Editing a minibinder against an archaeal nickel-responsive regulator

The target was a nickel-responsive regulator from Archaea, possibly just one domain of it. Its site was mostly helical, with nonpolar side chains such as leucine and isoleucine bordered by arginines and lysines.

Target sequence: MSTTVEIKGEFETKIKQLIDAGLYGNIAEAVRDALRHLLKDYDPKEIAVALYKQEKISLAKAASIAGVSLTAMKKILMEKGINPRLGVEGVRELNEDYEALKGTED

Starting binder, 73 residues: SEIIEAARAALEAIKEKAKENGLTEEEFETAITAAIILLIELIFSGKVSEEEKEELLDILESFTEEMQEELNQ

The predicted pose of the binder on its target:
């Protein structure tokens, strides 16, 4: 739970930095540098898990990024407490509520 | 290479989709995010060389410049 929150926060922070850089007319270089840092600083499984949890990618795309089978990707997600999506949108909304409450405690 | 051409084609599709939706600042950010995610997948799944990775980074930079130009019209 706490490890997952830390990874999510760092990814969102990088996106916000990208947006901020765009306000000063050098966004293309900032976007390039953001991708370079993501590729350098994170292993593919960490990136796949983070993007999947944020609902940015499908399970198939997560498996592709992580370089594993769909079955292995499901196992990785389950080991990290993330249920593969089976059309359960309401669970996503509950997770968003919990993330907001956790941010308040810190 | 095949990965480079796949990247170019996919980025063109993203650009077309963004223009169809109406290119606002929000759609611009969505398009850039989609492009980054696409390239992450290609780089990690495609076993790209360091030279190909640098070319993909160049392509992303050019794409962003093009999208920024479109946004300013």
């Amino acid at each position: 739970m706490s490890t997952t929150v830390e990874i999510k926060g760092e990814f969102e922070t990088k996106i916000k930095q990208l947006i901020d850089a765009g306000l000063y007319g050098n966004i293309a270089e900032a976007v390039r540098d953001a991708l370079r840092h993501l590729l350098k600083d994170y292993d593919p499984k960490e990136i796949a898990v983070a993007l999947y949890k944020q609902e940015k990618i499908s399970l198939a795309k997560a498996a592709s990024i992580a370089g594993v089978s769909l079955t292995a990707m499901k196992k990785i997600l389950m080991e990290k407490g993330i249920n593969p999506r089976l059309g359960v949108e309401g669970v996503r909304e509950l997770n968003e509520d919990y993330e907001a409450l956790k941010g308040t405690e810190d | 290479s095949e990965i480079i051409e796949a990247a170019r084609a996919a980025l063109e599709a993203i650009k077309e989709k963004a223009k169809e939706n109406g290119l606002t600042e929000e759609e611009f950010e969505t398009a850039i995010t989609a492009a980054i995610i696409l390239l992450i997948e290609l780089i990690f799944s495609g076993k790209v060389s360091e030279e190909e990775k640098e070319e993909l980074l160049d392509i992303l930079e050019s794409f962003t410049e093009e999208m920024q130009e479109e946004l300013n019209q």

Both the structures and the binding outcomes here came from modeling, not from measurement. The binder met the target through its second helix (including positions 25 to 44) and its third (including 53 to 68). Each round edited the best design so far and was compared with it.

In round 1, Q68E left predicted affinity about the same and was not kept. The binder's Gln68 had rested against target Ile27, which the glutamate only grazed, suggesting that this contact contributed little.

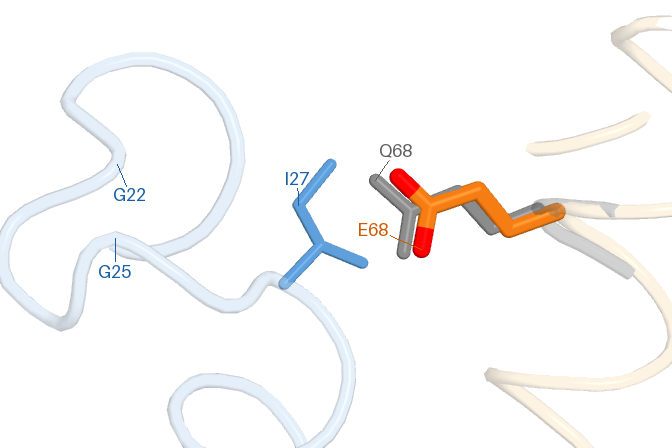
Q68E near target Gly22, Gly25 and Ile27, with the old side chain gray, the new one orange and target residues blue. Here and below, any dashes link polar atoms that lie close in one sampled model; the text goes by what most predictions agree on, which may be fewer bonds.

Round 2 tried E41F/E61Q, and predicted affinity fell sharply. Binder Glu41 had formed a salt bridge with target Lys61 and a hydrogen bond with Ser64, while binder Glu61 had paired with target Arg32. The variant could not be placed reliably. Losing these negative charges was a plausible cause, though the edits could not be judged separately.

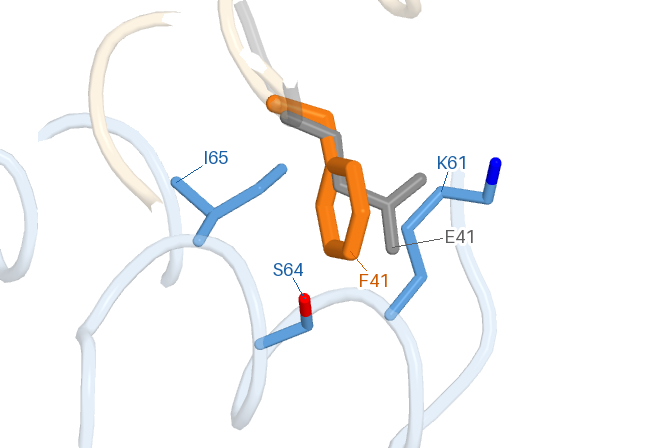
E41F, laid onto the earlier pose, with target Lys61, Ser64 and Ile65.

T33E, in round 3, was predicted to boost binding. Binder Thr33 had no steady partner, whereas the longer, negative glutamate reached target Lys56 and formed a salt bridge. That attraction apparently outweighed the nearby like charge of target Glu12. This became the best design so far.

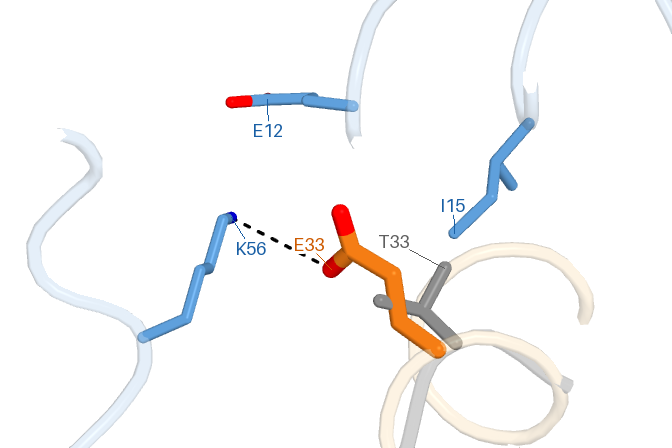
T33E with target Glu12, Ile15 and Lys56.

Round 4's E25G was predicted to be harmless but no help, and was set aside. Neither residue at binder position 25 touched the target consistently, and the loss of contacts elsewhere, with target Ile15 and Ile19, had little apparent cost.

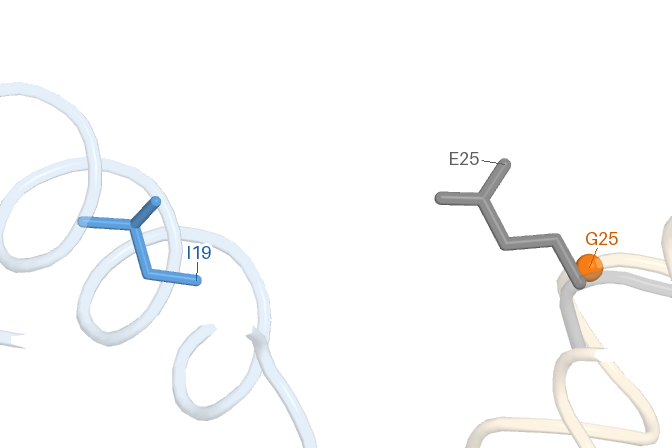
E25G with target Ile19.

With Q68Y in round 5, the ranking hardly moved. Tyrosine lay against target Ile27 just as glutamine had, so the aromatic ring gained no new partner. Gln68 stayed.

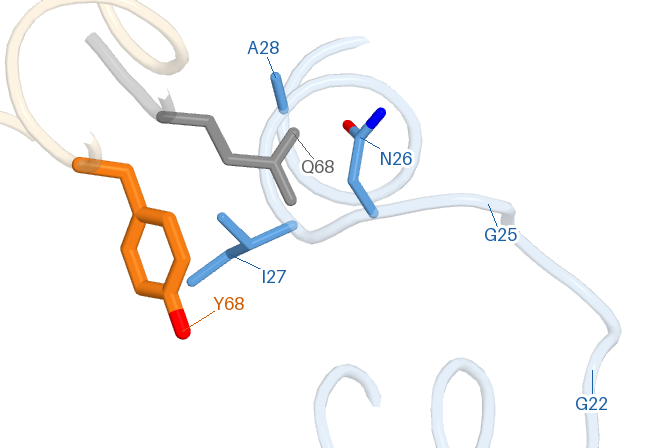
Q68Y with target Gly22, Gly25, Asn26, Ile27 and Ala28.

Round 6 combined E33M/I43F and ranked lower. Methionine gave up the salt bridge to target Lys56 and found no lasting contact, while binder Phe43 met target Leu39 as isoleucine had. The lost charge pair was the likelier explanation, although the phenylalanine may have contributed.

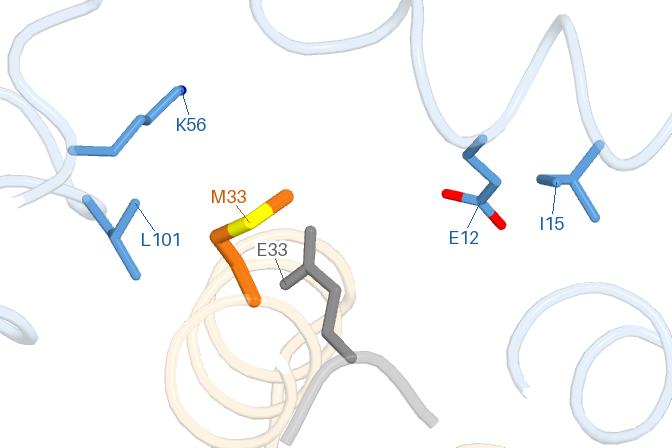
E33M with target Glu12, Ile15, Lys56 and Leu101.

E41R/L57F, in round 7, was predicted to diminish binding greatly. Binder Leu57 had nestled against target Arg32, Leu35 and Arg36, and binder Glu41 had paired with target Lys61. No dependable complex emerged. Arginine could have repelled the lysine, or phenylalanine could have crowded the leucine's niche.

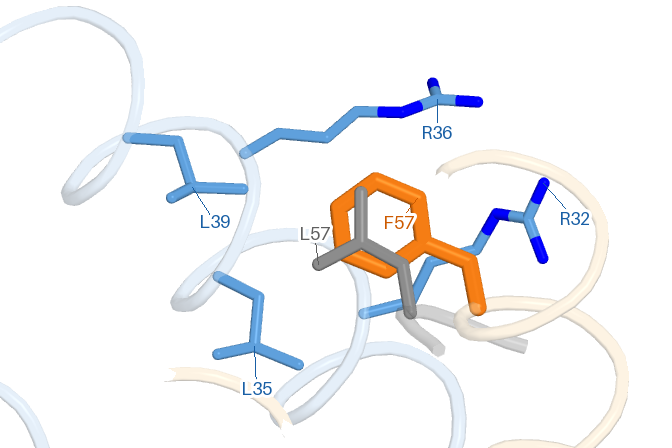
L57F with target Arg32, Leu35, Arg36 and Leu39.

Round 8 made E29S, with no clear change in predicted affinity. Binder Glu29 had leaned on target Ile19, and the shorter serine lost that contact, so it seemed dispensable. The edit was not adopted.

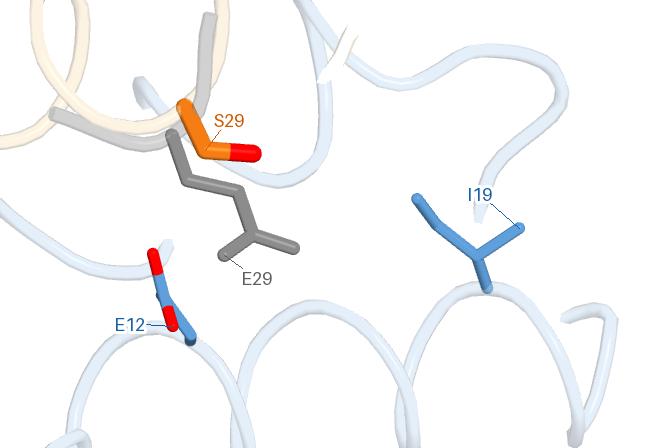
E29S with target Glu12 and Ile19.

In round 9, K53M/L57V ranked far lower. The model was too uncertain to show new contacts. Binder Lys53 had no regular partner in the best design so far, so suspicion fell on position 57, where the shorter, beta-branched valine might not reach target Leu35 and also suits a helix less well.

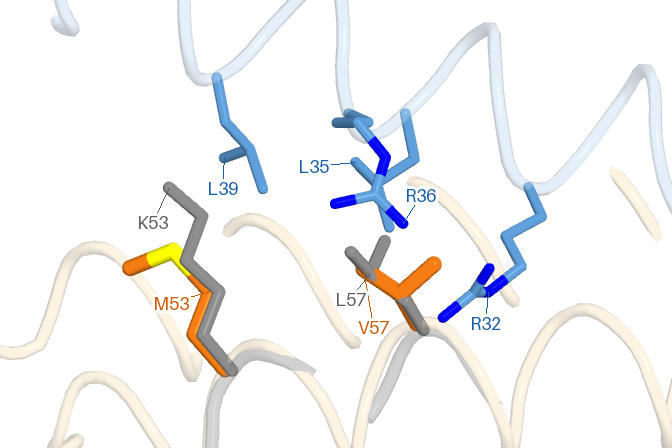
L57V and K53M, laid onto the earlier pose, with target Arg32, Leu35, Arg36 and Leu39.

Round 10 introduced I43V/L60F, and predicted affinity rose. Binder Phe60 kept the leucine's contacts with target Val31 and Leu35 and added Arg32, while the smaller Val43 only brushed target Leu39. Binder Phe28 also traded target Ile27 for Gly22 and Leu23, and binder Glu25 reached target Leu23. The ring may have covered the target helix more fully, but neither edit was tested alone. Both were carried forward with T33E.

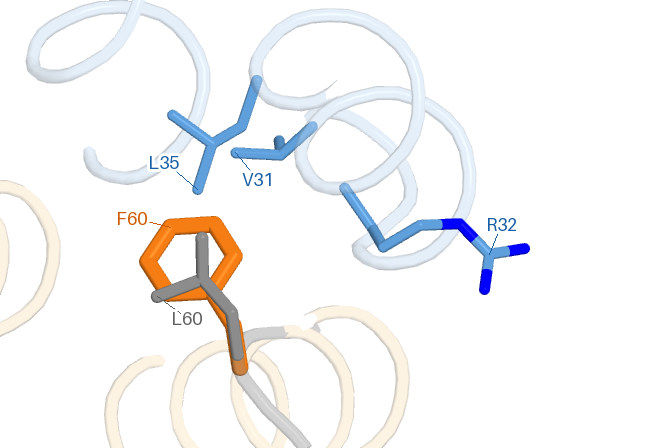
L60F with target Val31, Arg32 and Leu35.

Round 11's E29W/L57D was predicted to be very harmful. The binder shifted, with its Trp29 meeting target Glu12, Ile15, Ile27 and Val31 instead of Ile19 and Leu23. Binder Asp57 formed salt bridges with target Arg32 and Arg36 but lost Leu35. The new charge pairs did not rescue the design, perhaps because position 57 needed nonpolar packing or because the bulky tryptophan displaced the binder.

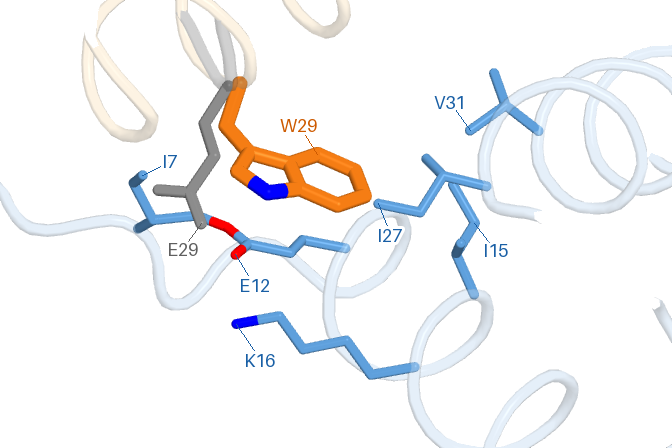
E29W, with the old binder laid onto the new pose, near target Ile7, Glu12, Ile15, Lys16, Ile27 and Val31.

Predicted affinity fell steeply with L39R/L57S in round 12. Binder Leu39 had only skimmed target Leu35, whereas binder Leu57 had packed against it and the neighboring arginines. With no trustworthy pose, the cause was unclear, but both edits put polar groups beside a nonpolar patch.

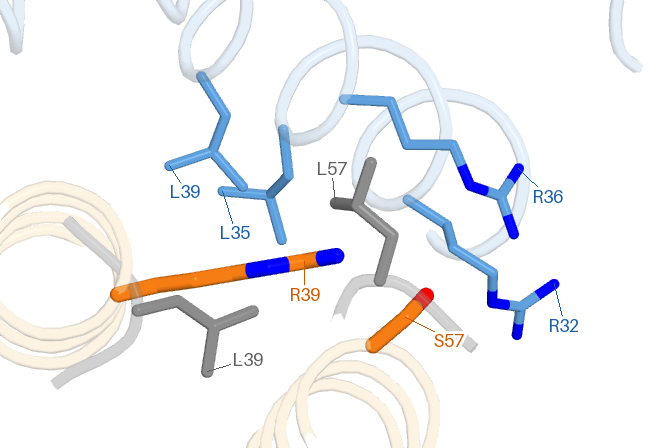
L57S and L39R with target Arg32, Leu35, Arg36 and Leu39.

Round 13 tested E61G alone, and it ranked much lower. Binder Glu61 had lain along target Ala28, Glu29 and Arg32, forming a salt bridge with the arginine. Glycine scarcely touched that surface, and contacts gained at target Ser64 did not compensate. Lost charge, lost packing and glycine's tendency to loosen helices could all have mattered.

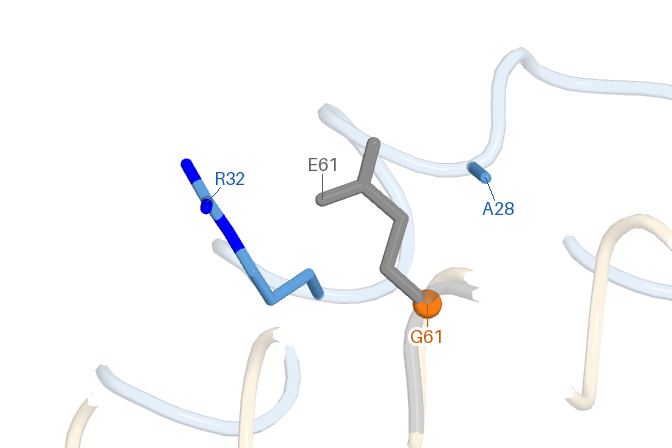
E61G, with the old binder laid onto the new pose, near target Ala28 and Arg32.

In round 14, E41L was predicted to diminish binding severely. Binder Glu41 had touched target Ile65 and paired with Lys61, and with leucine there the complex became uncertain. Together with the earlier phenylalanine and arginine variants, this single edit suggested that the position needed its negative charge.

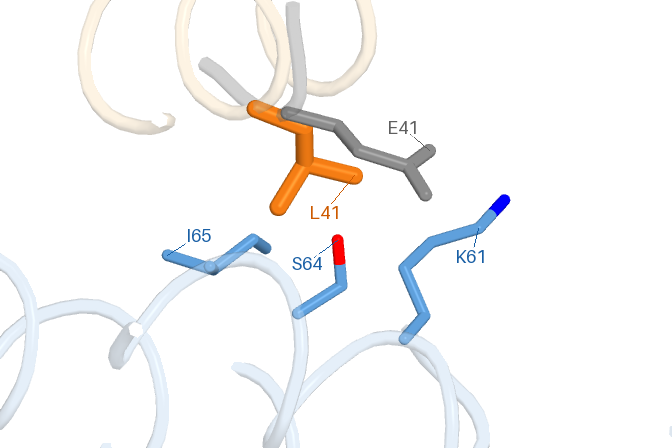
E41L, laid onto the earlier pose, with target Lys61, Ser64 and Ile65.

E54T/E61Q followed in round 15, with a large fall in predicted affinity. Binder Glu54 and Glu61 had paired with target Arg36 and Arg32, respectively. Neutral side chains can hydrogen-bond but cannot balance those charges, which may explain why no convincing pose remained. Each edit's share was unknown.

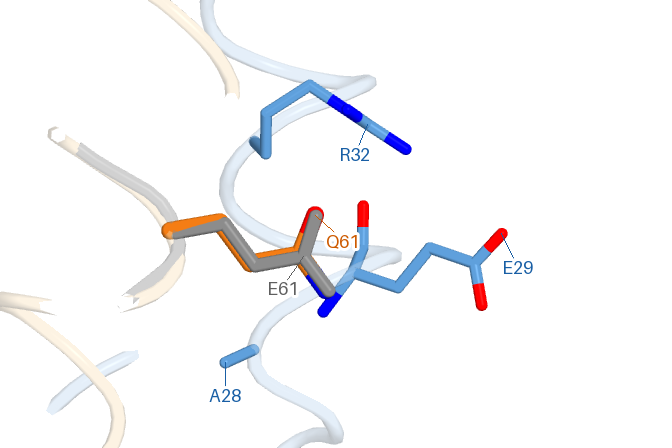
E61Q, laid onto the earlier pose, with target Ala28, Glu29 and Arg32.

For Q68L in round 16, predicted affinity fell. By then binder Gln68 was hydrogen-bonding to the backbone of target Gly22 and Asn26, which leucine's side chain cannot do; it rested on target Ile27 instead. Gln68 had lacked those bonds when glutamate and tyrosine were tolerated, so its value may have depended on the surrounding design.

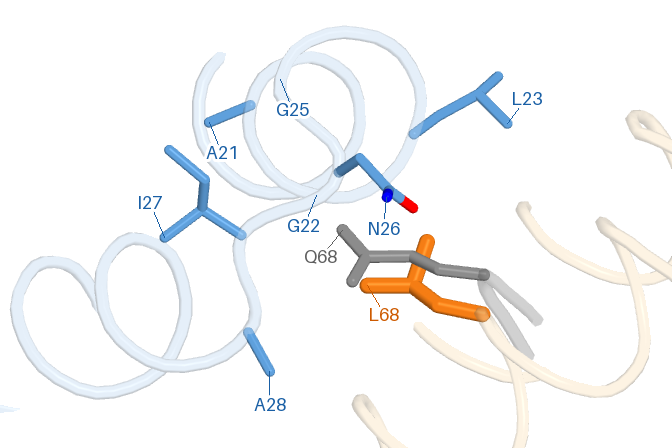
Q68L with target Ala21, Gly22, Leu23, Gly25, Asn26, Ile27 and Ala28.

Round 17's L57Q was predicted to be highly harmful. The binder no longer settled into a reliable position. Glutamine is near leucine in size but polar, and probably suited target Leu35 and the nonpolar stems of Arg32 and Arg36 poorly. Since the phenylalanine and valine variants had also ranked far lower, albeit with other edits, shape may have mattered too.

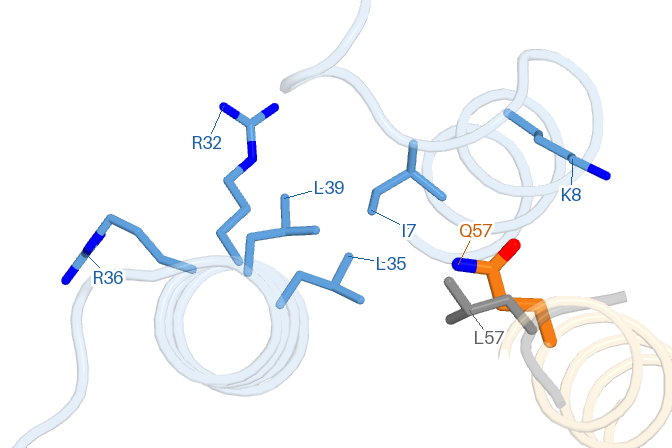
L57Q with target Ile7, Lys8, Arg32, Leu35, Arg36 and Leu39.

In round 18, E25L/I32M ranked about level and was not kept. Binder Leu25 touched target Leu23 and binder Met32 touched target Ile19, just as their predecessors had. Unchanged partners were consistent with the unchanged prediction.

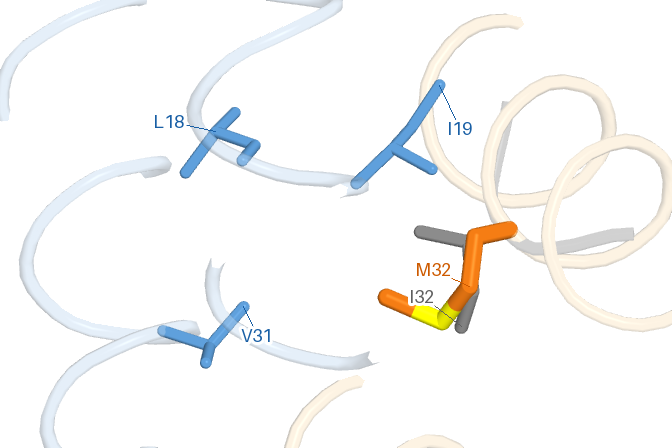
I32M with target Leu18, Ile19 and Val31.

E33R, in round 19, ranked far lower. Binder Glu33 had packed against target Ile19 and paired with Lys56, but the arginine variant had no well-defined placement. A positive charge facing the lysine was presumably repulsive, in keeping with glutamate's advantage over threonine and the methionine variant.

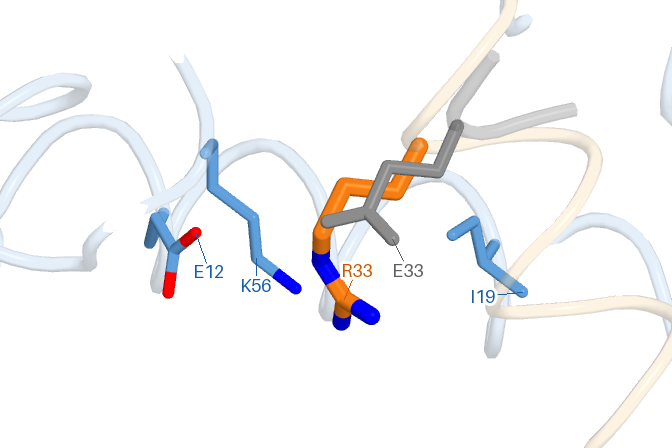
E33R with target Glu12, Ile19 and Lys56.

The best design overall carried T33E/I43V/L60F. It ranked far higher than the start, and its interface was modeled with confidence.

Final binder: SEIIEAARAALEAIKEKAKENGLTEEEFETAIEAAIILLIELVFSGKVSEEEKEELLDIFESFTEEMQEELNQ

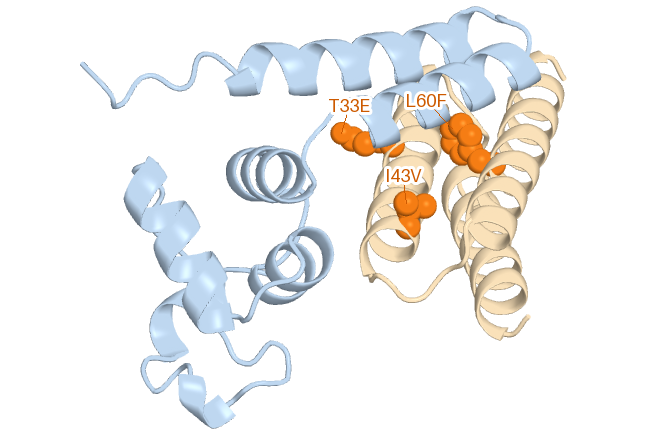
The final complex, with the target pale blue, the binder pale orange and side chains that differ from the start as orange spheres.

For this target, the predictions favored nonpolar packing bordered by acidic side chains. Binder Leu57 belonged against target Leu35 and the stems of Arg32 and Arg36, with Phe60 beside it over target Val31, although phenylalanine was only tested together with Val43. Binder Ile36, Ile37, Ile40 and Phe44 covered target Leu18, Leu39, Ile47, Leu51 and Ile65, but were never edited.

Around that core, the predictions favored glutamate at binder position 33 for target Lys56, at 41 for target Lys61 and at 61 for target Arg32. Binder Glu54 and Asp58 also paired with the target's arginines, though their individual worth was untested. Glutamine at binder position 68 was preferred to leucine once it reached the target's backbone, while positions 25, 29 and 32 tolerated some change. The edits to avoid, by these predictions, were neutralizing or reversing the paired acidic residues and replacing binder Leu57, especially with a polar side chain.